A protein face rich in lysines and tyrosines poses a double problem: a binder must accommodate its positive charge while fitting against aromatic rings and the hydrocarbon stems of the lysines. Here that face belongs to a glyoxalase from Psychroflexus, possibly a single domain of it.

Target sequence: MKTRDEDIISIRVEIPNAKVSSLTLSLESFQNSTLRPIAKFQNDILLSIFENYIIRYKNAFHKLGHEEKLKYIENTVKKDSKFKNLIRGIFMGHFTIEEYKFYIENASEINKRIINLTKERLQTEIHYFEKQSAQNSSELKTP

Starting minibinder, 64 residues: SPERDEAERQFVAQMGRIMSELDREIAERRVARGGPDPEADAADELEAEQLWARLKEEFEEAFP

Predicted starting complex, target first:
Amino acid sequence: MKTRDEDIISIRVEIPNAKVSSLTLSLESFQNSTLRPIAKFQNDILLSIFENYIIRYKNAFHKLGHEEKLKYIENTVKKDSKFKNLIRGIFMGHFTIEEYKFYIENASEINKRIINLTKERLQTEIHYFEKQSAQNSSELKTP
Amino acid sequence: SPERDEAERQFVAQMGRIMSELDREIAERRVARGGPDPEADAADELEAEQLWARLKEEFEEAFP
């Protein structure tokens, strides 16, 4: 029977996990070997979370021009404390125990990297929110 | 209505401009400090979070 840490590592896409735990203690290595694989694995839930955020705030996002949408994403991810806490929890829930120990020693810097990775991912996927919002709205209106 | 939709859009766009101005002020503070300062950086972050939360409250009050 696998441990939780073994299970977590086995589901990460493109992870050289042994290298994270044994070879590298730098913030850059942690970002590349732990944070990016988690962000990639969690891509769909991150998109869904922001899609729900848009709906909760009256779909105002969809009324903005492109550059205004990019800024809205940035402000949400960097400045909405509840959103930030949710995102951090999503990443932390996928840390091994050793990764969590490294995280708590470097939390301020790692939190900034988590937030920036999330911002970049949501901004890159901006077209998703227009398509998915239209589909979800249509589906939800039919009895 | 088209008038309400445009008002909502302009309000949210203005929220973005307000936050951009604060971002510039925060960037200037960091230059003046000469580098990272964890306590000052946390205070700047809290100020930005509080402003964003207040602007969202004002949006919801203006467009119930």

The binder meets the site with two helices. All structures and binding effects are computed predictions, with no experimental measurements behind them. Each candidate is made from, and compared with, the best design so far, called the parent sequence.

I26K puts a lysine in the binder's first helix, where Ile26 has no lasting contact with the target. The predicted effect is strongly negative, and the binder can no longer be placed reliably. Interface contacts do not explain this; the isoleucine may support the binder's own fold.

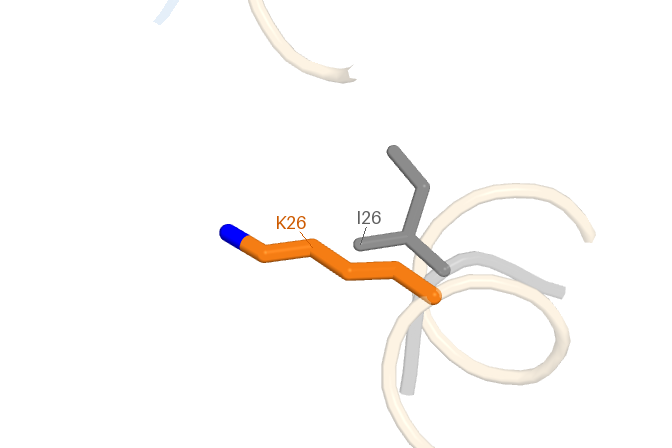
I26K is overlaid on the parent's pose, with the old side chain gray and the new one orange; target residues, blue in close-ups, are too distant to appear here. Here and below, any dashes link polar atoms that lie close in one sampled model; the text counts only contacts that most of the models share.

E8H replaces a first-helix glutamate that forms a salt bridge with target Lys63. The calculation heavily disfavors it and finds no dependable binding arrangement. Histidine is mostly neutral, so it probably cannot replace the charge pairing.

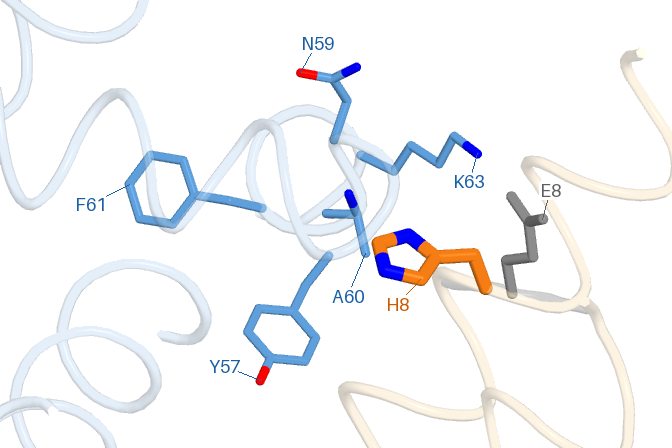
E8H is overlaid on the parent's pose near target Tyr57, Ala60 and Lys63.

D23S changes the first-helix aspartate that pairs with target Lys71 and Lys79. This candidate is predicted to bind far more weakly. Ser23 keeps no persistent hold on the target, likely because a short, neutral side chain offers little to these lysines.

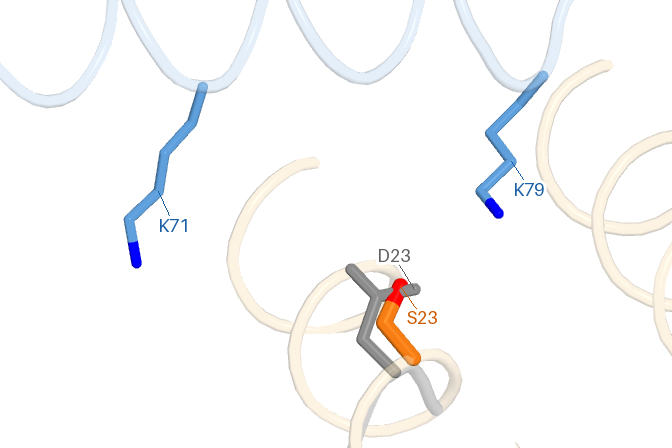
D23S is shown with target Lys71 and Lys79.

K56E reverses a charge on the second helix, where binder Lys56 hydrogen-bonds to target Tyr53, rests against Tyr57 and forms a salt bridge with Asp80. The mutation is predicted to be very harmful, leaving no trustworthy model of the complex. Repulsion between the new glutamate and Asp80 is a plausible cause.

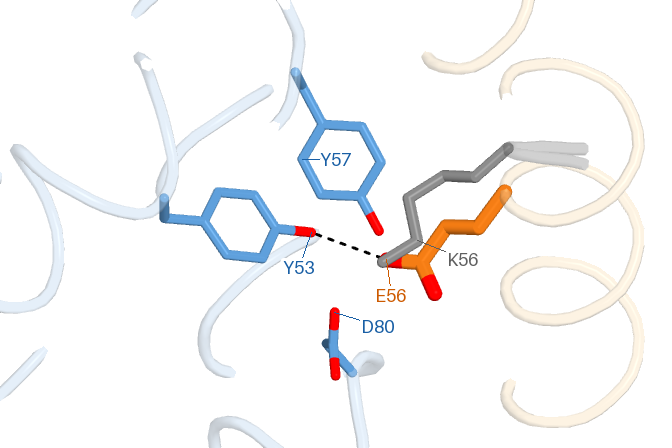
K56E is shown with target Tyr53, Tyr57 and Asp80.

R9L replaces a first-helix arginine that lies against target Lys63 and Leu64 and pairs with Glu68. It is predicted to weaken binding. Leucine preserves the packing but not the salt bridge, and binder Asp5 also loses its packing and charge pairing with Lys63. Nonpolar contact alone seems insufficient here.

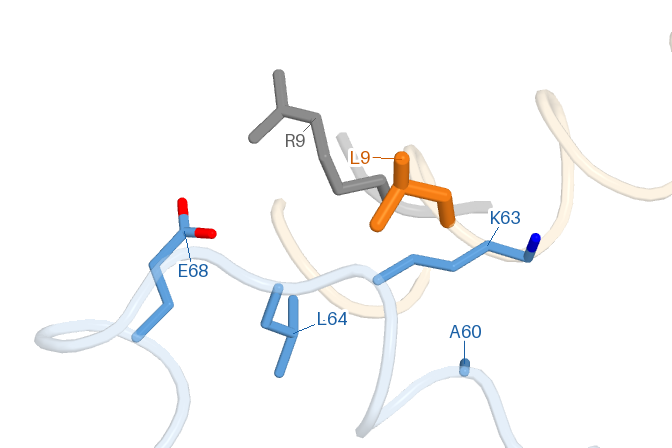
R9L is shown with target Ala60, Lys63, Leu64 and Glu68.

E8W exchanges binder Glu8, a partner of target Lys63, for tryptophan. Predicted binding is much weaker, and the binder's position becomes uncertain. As with histidine, a ring replaces the carboxylate, suggesting that this position needs charge more than surface area.

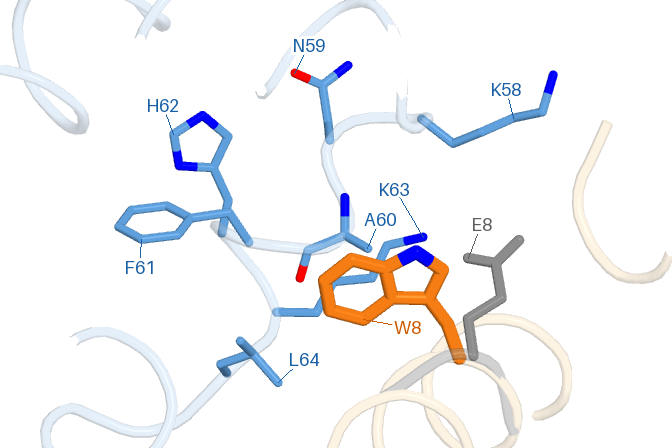
E8W is overlaid on the parent's pose beside the target stretch from Lys58 to Leu64.

D23G removes the binder side chain that bridges target Lys71 and Lys79. The calculation strongly disfavors this candidate, and no convincing complex emerges. Beyond giving up the negative charge, glycine may loosen the helix.

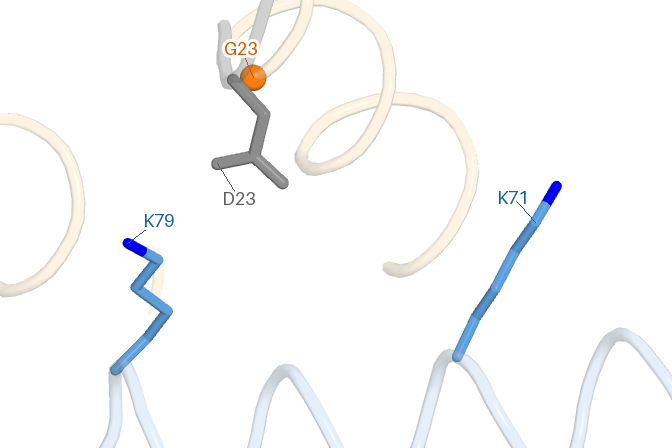
D23G is shown with target Lys71 and Lys79.

S20K substitutes lysine for a first-helix serine that hydrogen-bonds to target Lys71. The predicted effect is large and negative, with no reliable placement of the binder. The likely difficulty is a new positive charge facing a lysine.

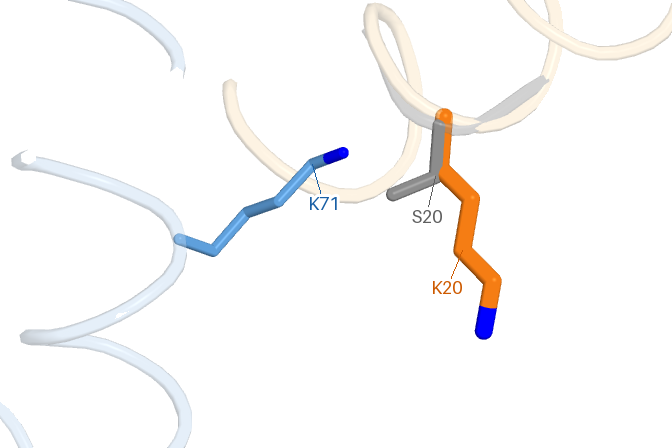
S20K is shown with target Lys71.

K56Q puts a neutral amide where binder Lys56 meets target Tyr53, Tyr57 and Asp80. It is predicted to strengthen binding and is carried forward in the parent sequence. Gln56 gives up the Asp80 salt bridge but keeps the Tyr53 hydrogen bond and Tyr57 packing, and adds a hydrogen bond to target Tyr72. Binder Phe59 also settles against target Ala60. Since the similarly sized glutamate fares poorly, the amide's advantage probably lies in bonding to tyrosine hydroxyls without repelling Asp80.

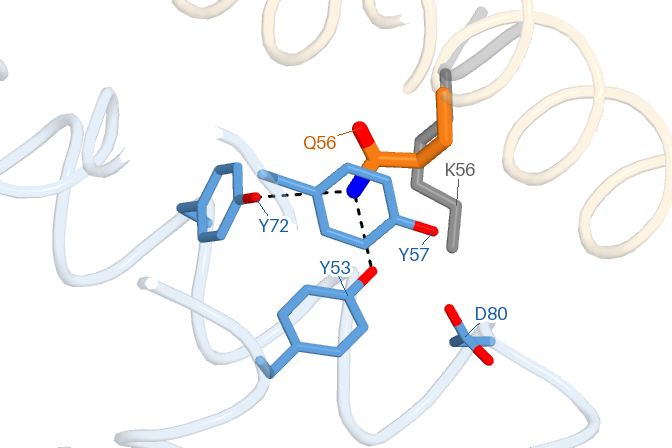
K56Q is shown with target Tyr53, Tyr57, Tyr72 and Asp80.

E49R reverses the charge of a second-helix glutamate that leans on target Lys79 and pairs with Lys84. The calculation disfavors it. Arg49 still touches Lys79 and hydrogen-bonds to target Ser81, but sits close to Lys84, which presumably repels it. Binder Glu45 loses its own bridge to Lys84, and binder Arg9 releases target Leu64 and Glu68, although binder Val12 gains contact with target Ala60.

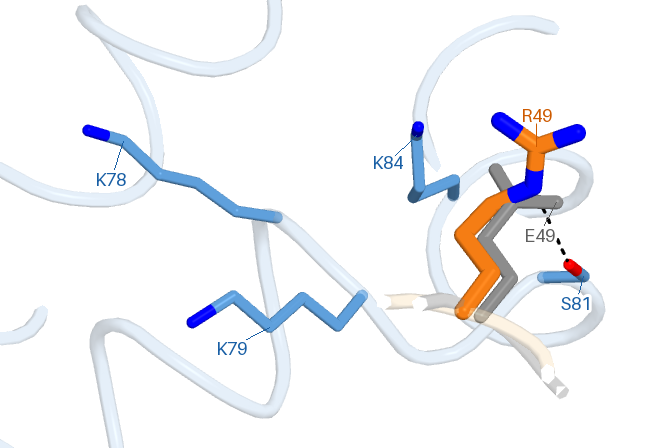
E49R is shown with target Lys78, Lys79, Ser81 and Lys84.

E49D shortens the same glutamate beside target Lys79 and Lys84 while retaining its charge. This candidate is predicted to bind more weakly. Asp49 keeps the packing and salt bridge and adds a hydrogen bond to target Ser81, so the contacts do not account for the loss. Aspartate's lower helix propensity may contribute.

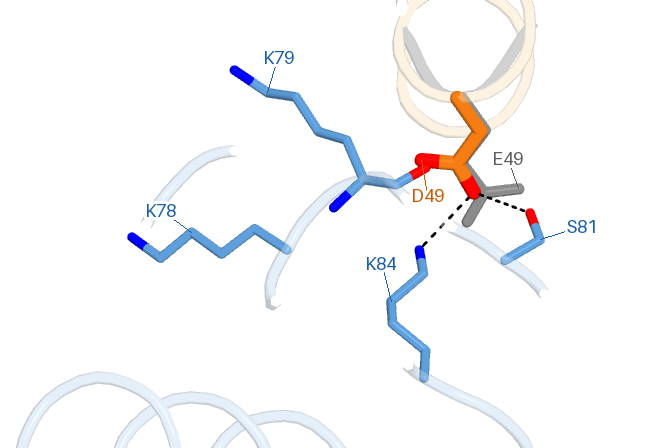
E49D is shown with target Lys78, Lys79, Ser81 and Lys84.

E60N alters a glutamate near the end of the second helix that rests on target Tyr57. The mutation is predicted to be harmless but brings no clear gain, and it is not kept. Asn60 makes the same contact, suggesting that charge matters little here.

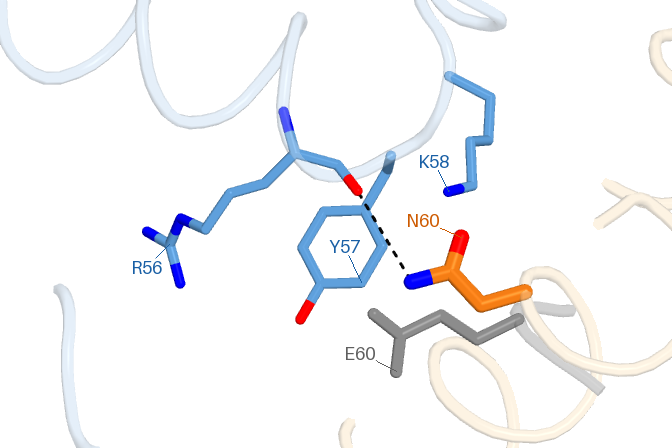
E60N is shown with target Arg56, Tyr57 and Lys58.

A48P places proline within the second helix, where binder Ala48 touches target Lys79. It is predicted to weaken binding severely, and no well-defined complex results. Proline lacks the backbone hydrogen needed for helical bonding and probably distorts this segment.

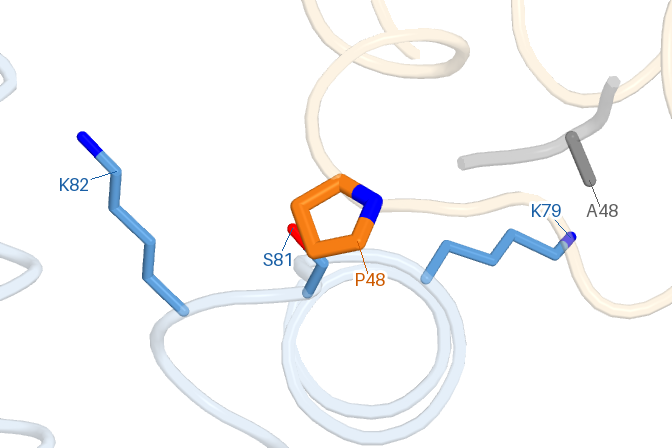
A48P is overlaid on the parent's pose near target Lys79, Ser81 and Lys82.

A13M lengthens a first-helix alanine that only grazes target Leu64 and Glu68. The predicted effect is about neutral, so the parent sequence stands. Met13 lies against Glu68, while binder Arg9 loses its salt bridge to that residue; the changes may cancel.

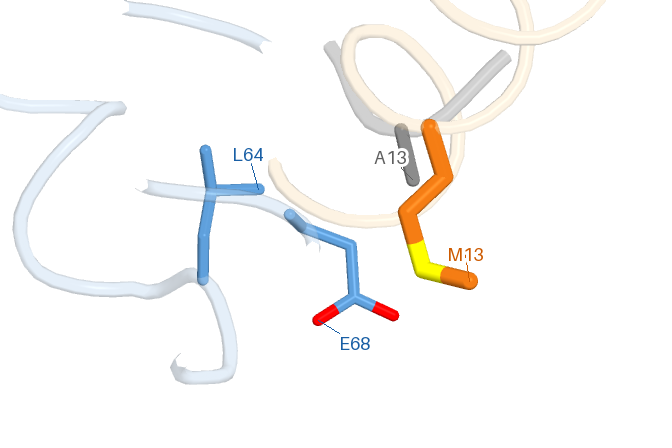
A13M is shown with target Leu64 and Glu68.

A48K introduces lysine where binder Ala48 meets target Lys79. It is predicted to be harmful. Lys48 maintains the contact, but salt bridges disappear from binder Asp23 to target Lys71 and from binder Glu45 to target Lys84. The added positive charge may compete for the binder's own acids.

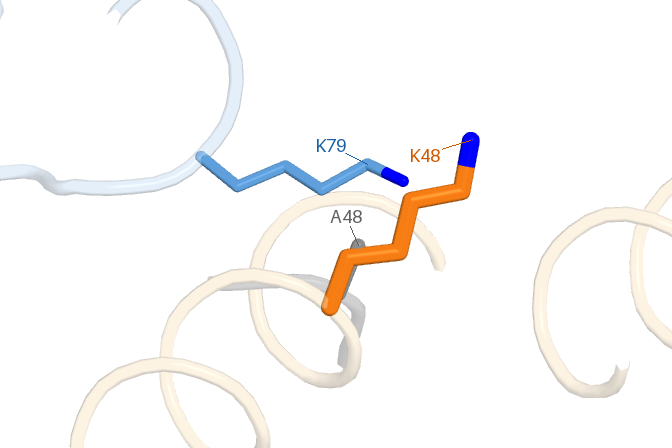
A48K is shown with target Lys79.

W52K replaces the second-helix tryptophan that hydrogen-bonds to target Tyr53 and nestles among Tyr72, Asn75, Thr76, Lys79 and Asp80. Predicted binding falls sharply, with no credible bound arrangement. A narrow, charged chain probably cannot fill the space occupied by the broad indole ring.

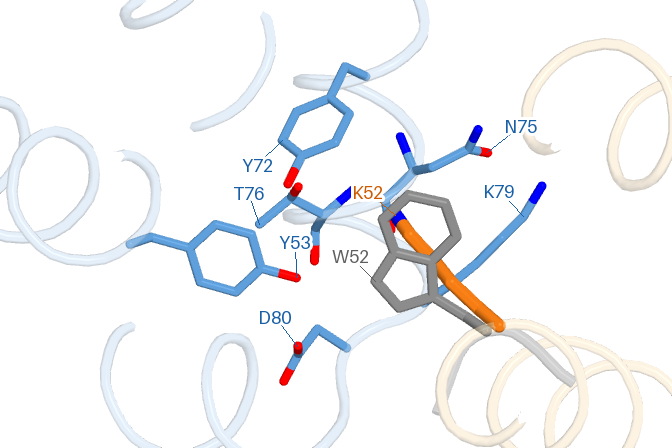
W52K is overlaid on the parent's pose among target Tyr53, Tyr72, Asn75, Thr76, Lys79 and Asp80.

V12I adds one carbon to a first-helix valine seated against target Leu64 and Tyr72. The calculation disfavors it by a wide margin. Ile12 keeps those neighbors and also reaches target Ala60, so lost contacts are not the explanation. The space may be too tight for the larger side chain.

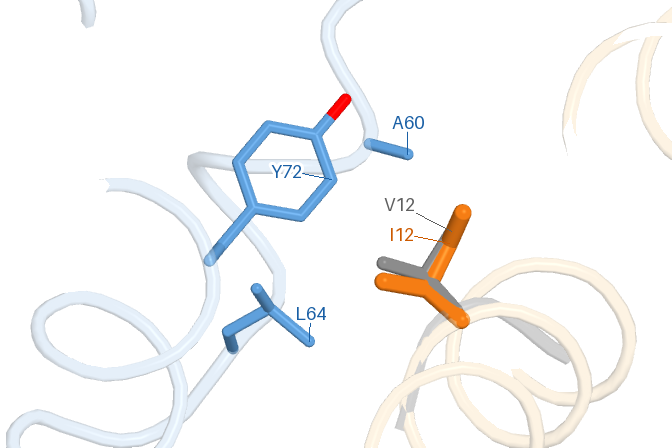
V12I is shown with target Ala60, Leu64 and Tyr72.

D23T puts threonine in place of the binder aspartate paired with target Lys71 and Lys79. The predicted effect is negative. Thr23 makes no sustained contact, though binder Glu45 picks up a salt bridge to Lys79. That may soften the loss relative to serine and glycine, but all three replacements point to a need for negative charge.

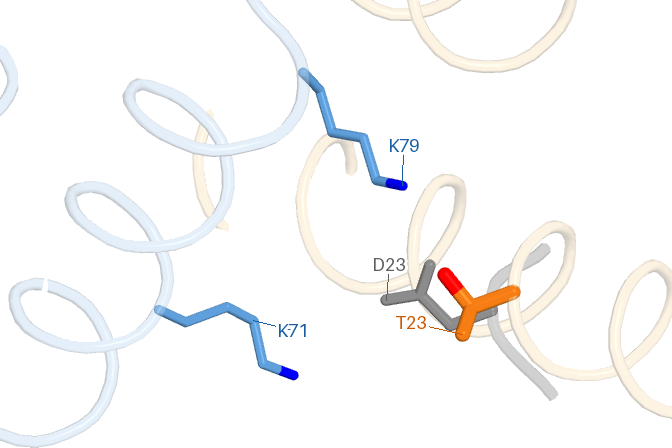
D23T is shown with target Lys71 and Lys79.

G16H adds a side chain to the first helix, where binder Gly16 only brushes target Lys71 and Asn75. This candidate is predicted to bind more tightly and becomes the parent sequence. His16 fits against target Glu68, Lys71 and Tyr72, and binder Glu49 gains contact with target Ser81. Salt bridges from binder Arg9 to Glu68 and binder Asp23 to Lys71 are lost. Filling the gap above the glycine, and perhaps steadying the helix, appears to outweigh them.

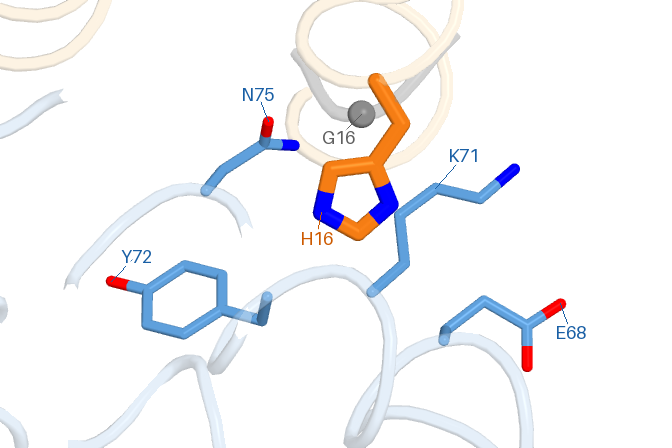
G16H is shown with target Glu68, Lys71, Tyr72 and Asn75.

The best design overall is G16H/K56Q, which the calculation strongly favors over the start and models with a confident interface.

Final sequence: SPERDEAERQFVAQMHRIMSELDREIAERRVARGGPDPEADAADELEAEQLWARLQEEFEEAFP

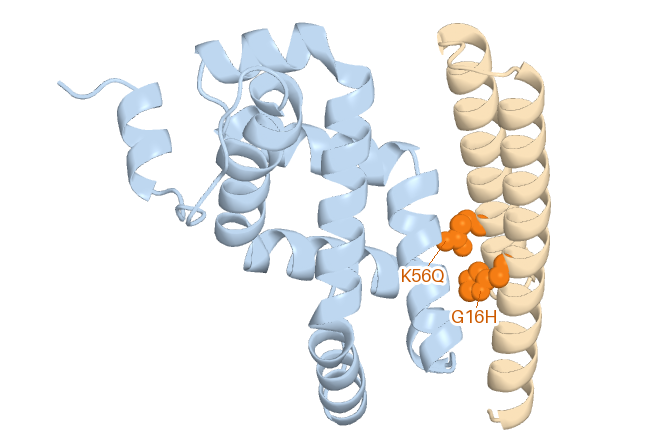
The final complex is shown with the target pale blue, the binder pale orange and the G16H/K56Q side chains as orange spheres.

For this target, the predictions favor a closely fitted center flanked by acids. Around target Tyr72, they prefer a broad aromatic at binder position 52, valine at 12, histidine over glycine at 16, and a neutral amide at 56 that hydrogen-bonds to the tyrosines. On the flanks, they favor binder Glu8 facing target Lys63, Asp23 facing Lys79, and the full length of Glu49 facing Lys84. Binder Arg9 and the small Ala48 are worth retaining, while positions 13 and 60 each tolerate the one substitution tried. Binder Asp5, Met19, Glu45 and Phe59 also make contacts, but their importance is untested.

The predictions argue against neutralizing the acids at 8 and 23, adding positive charge beside the target's lysines at 20, 48 or 49, or placing an acid at 56 near target Asp80. They also disfavor even the small enlargement of Val12 to isoleucine, along with changes likely to unsettle the binder itself, such as proline within a helix or lysine in place of Ile26.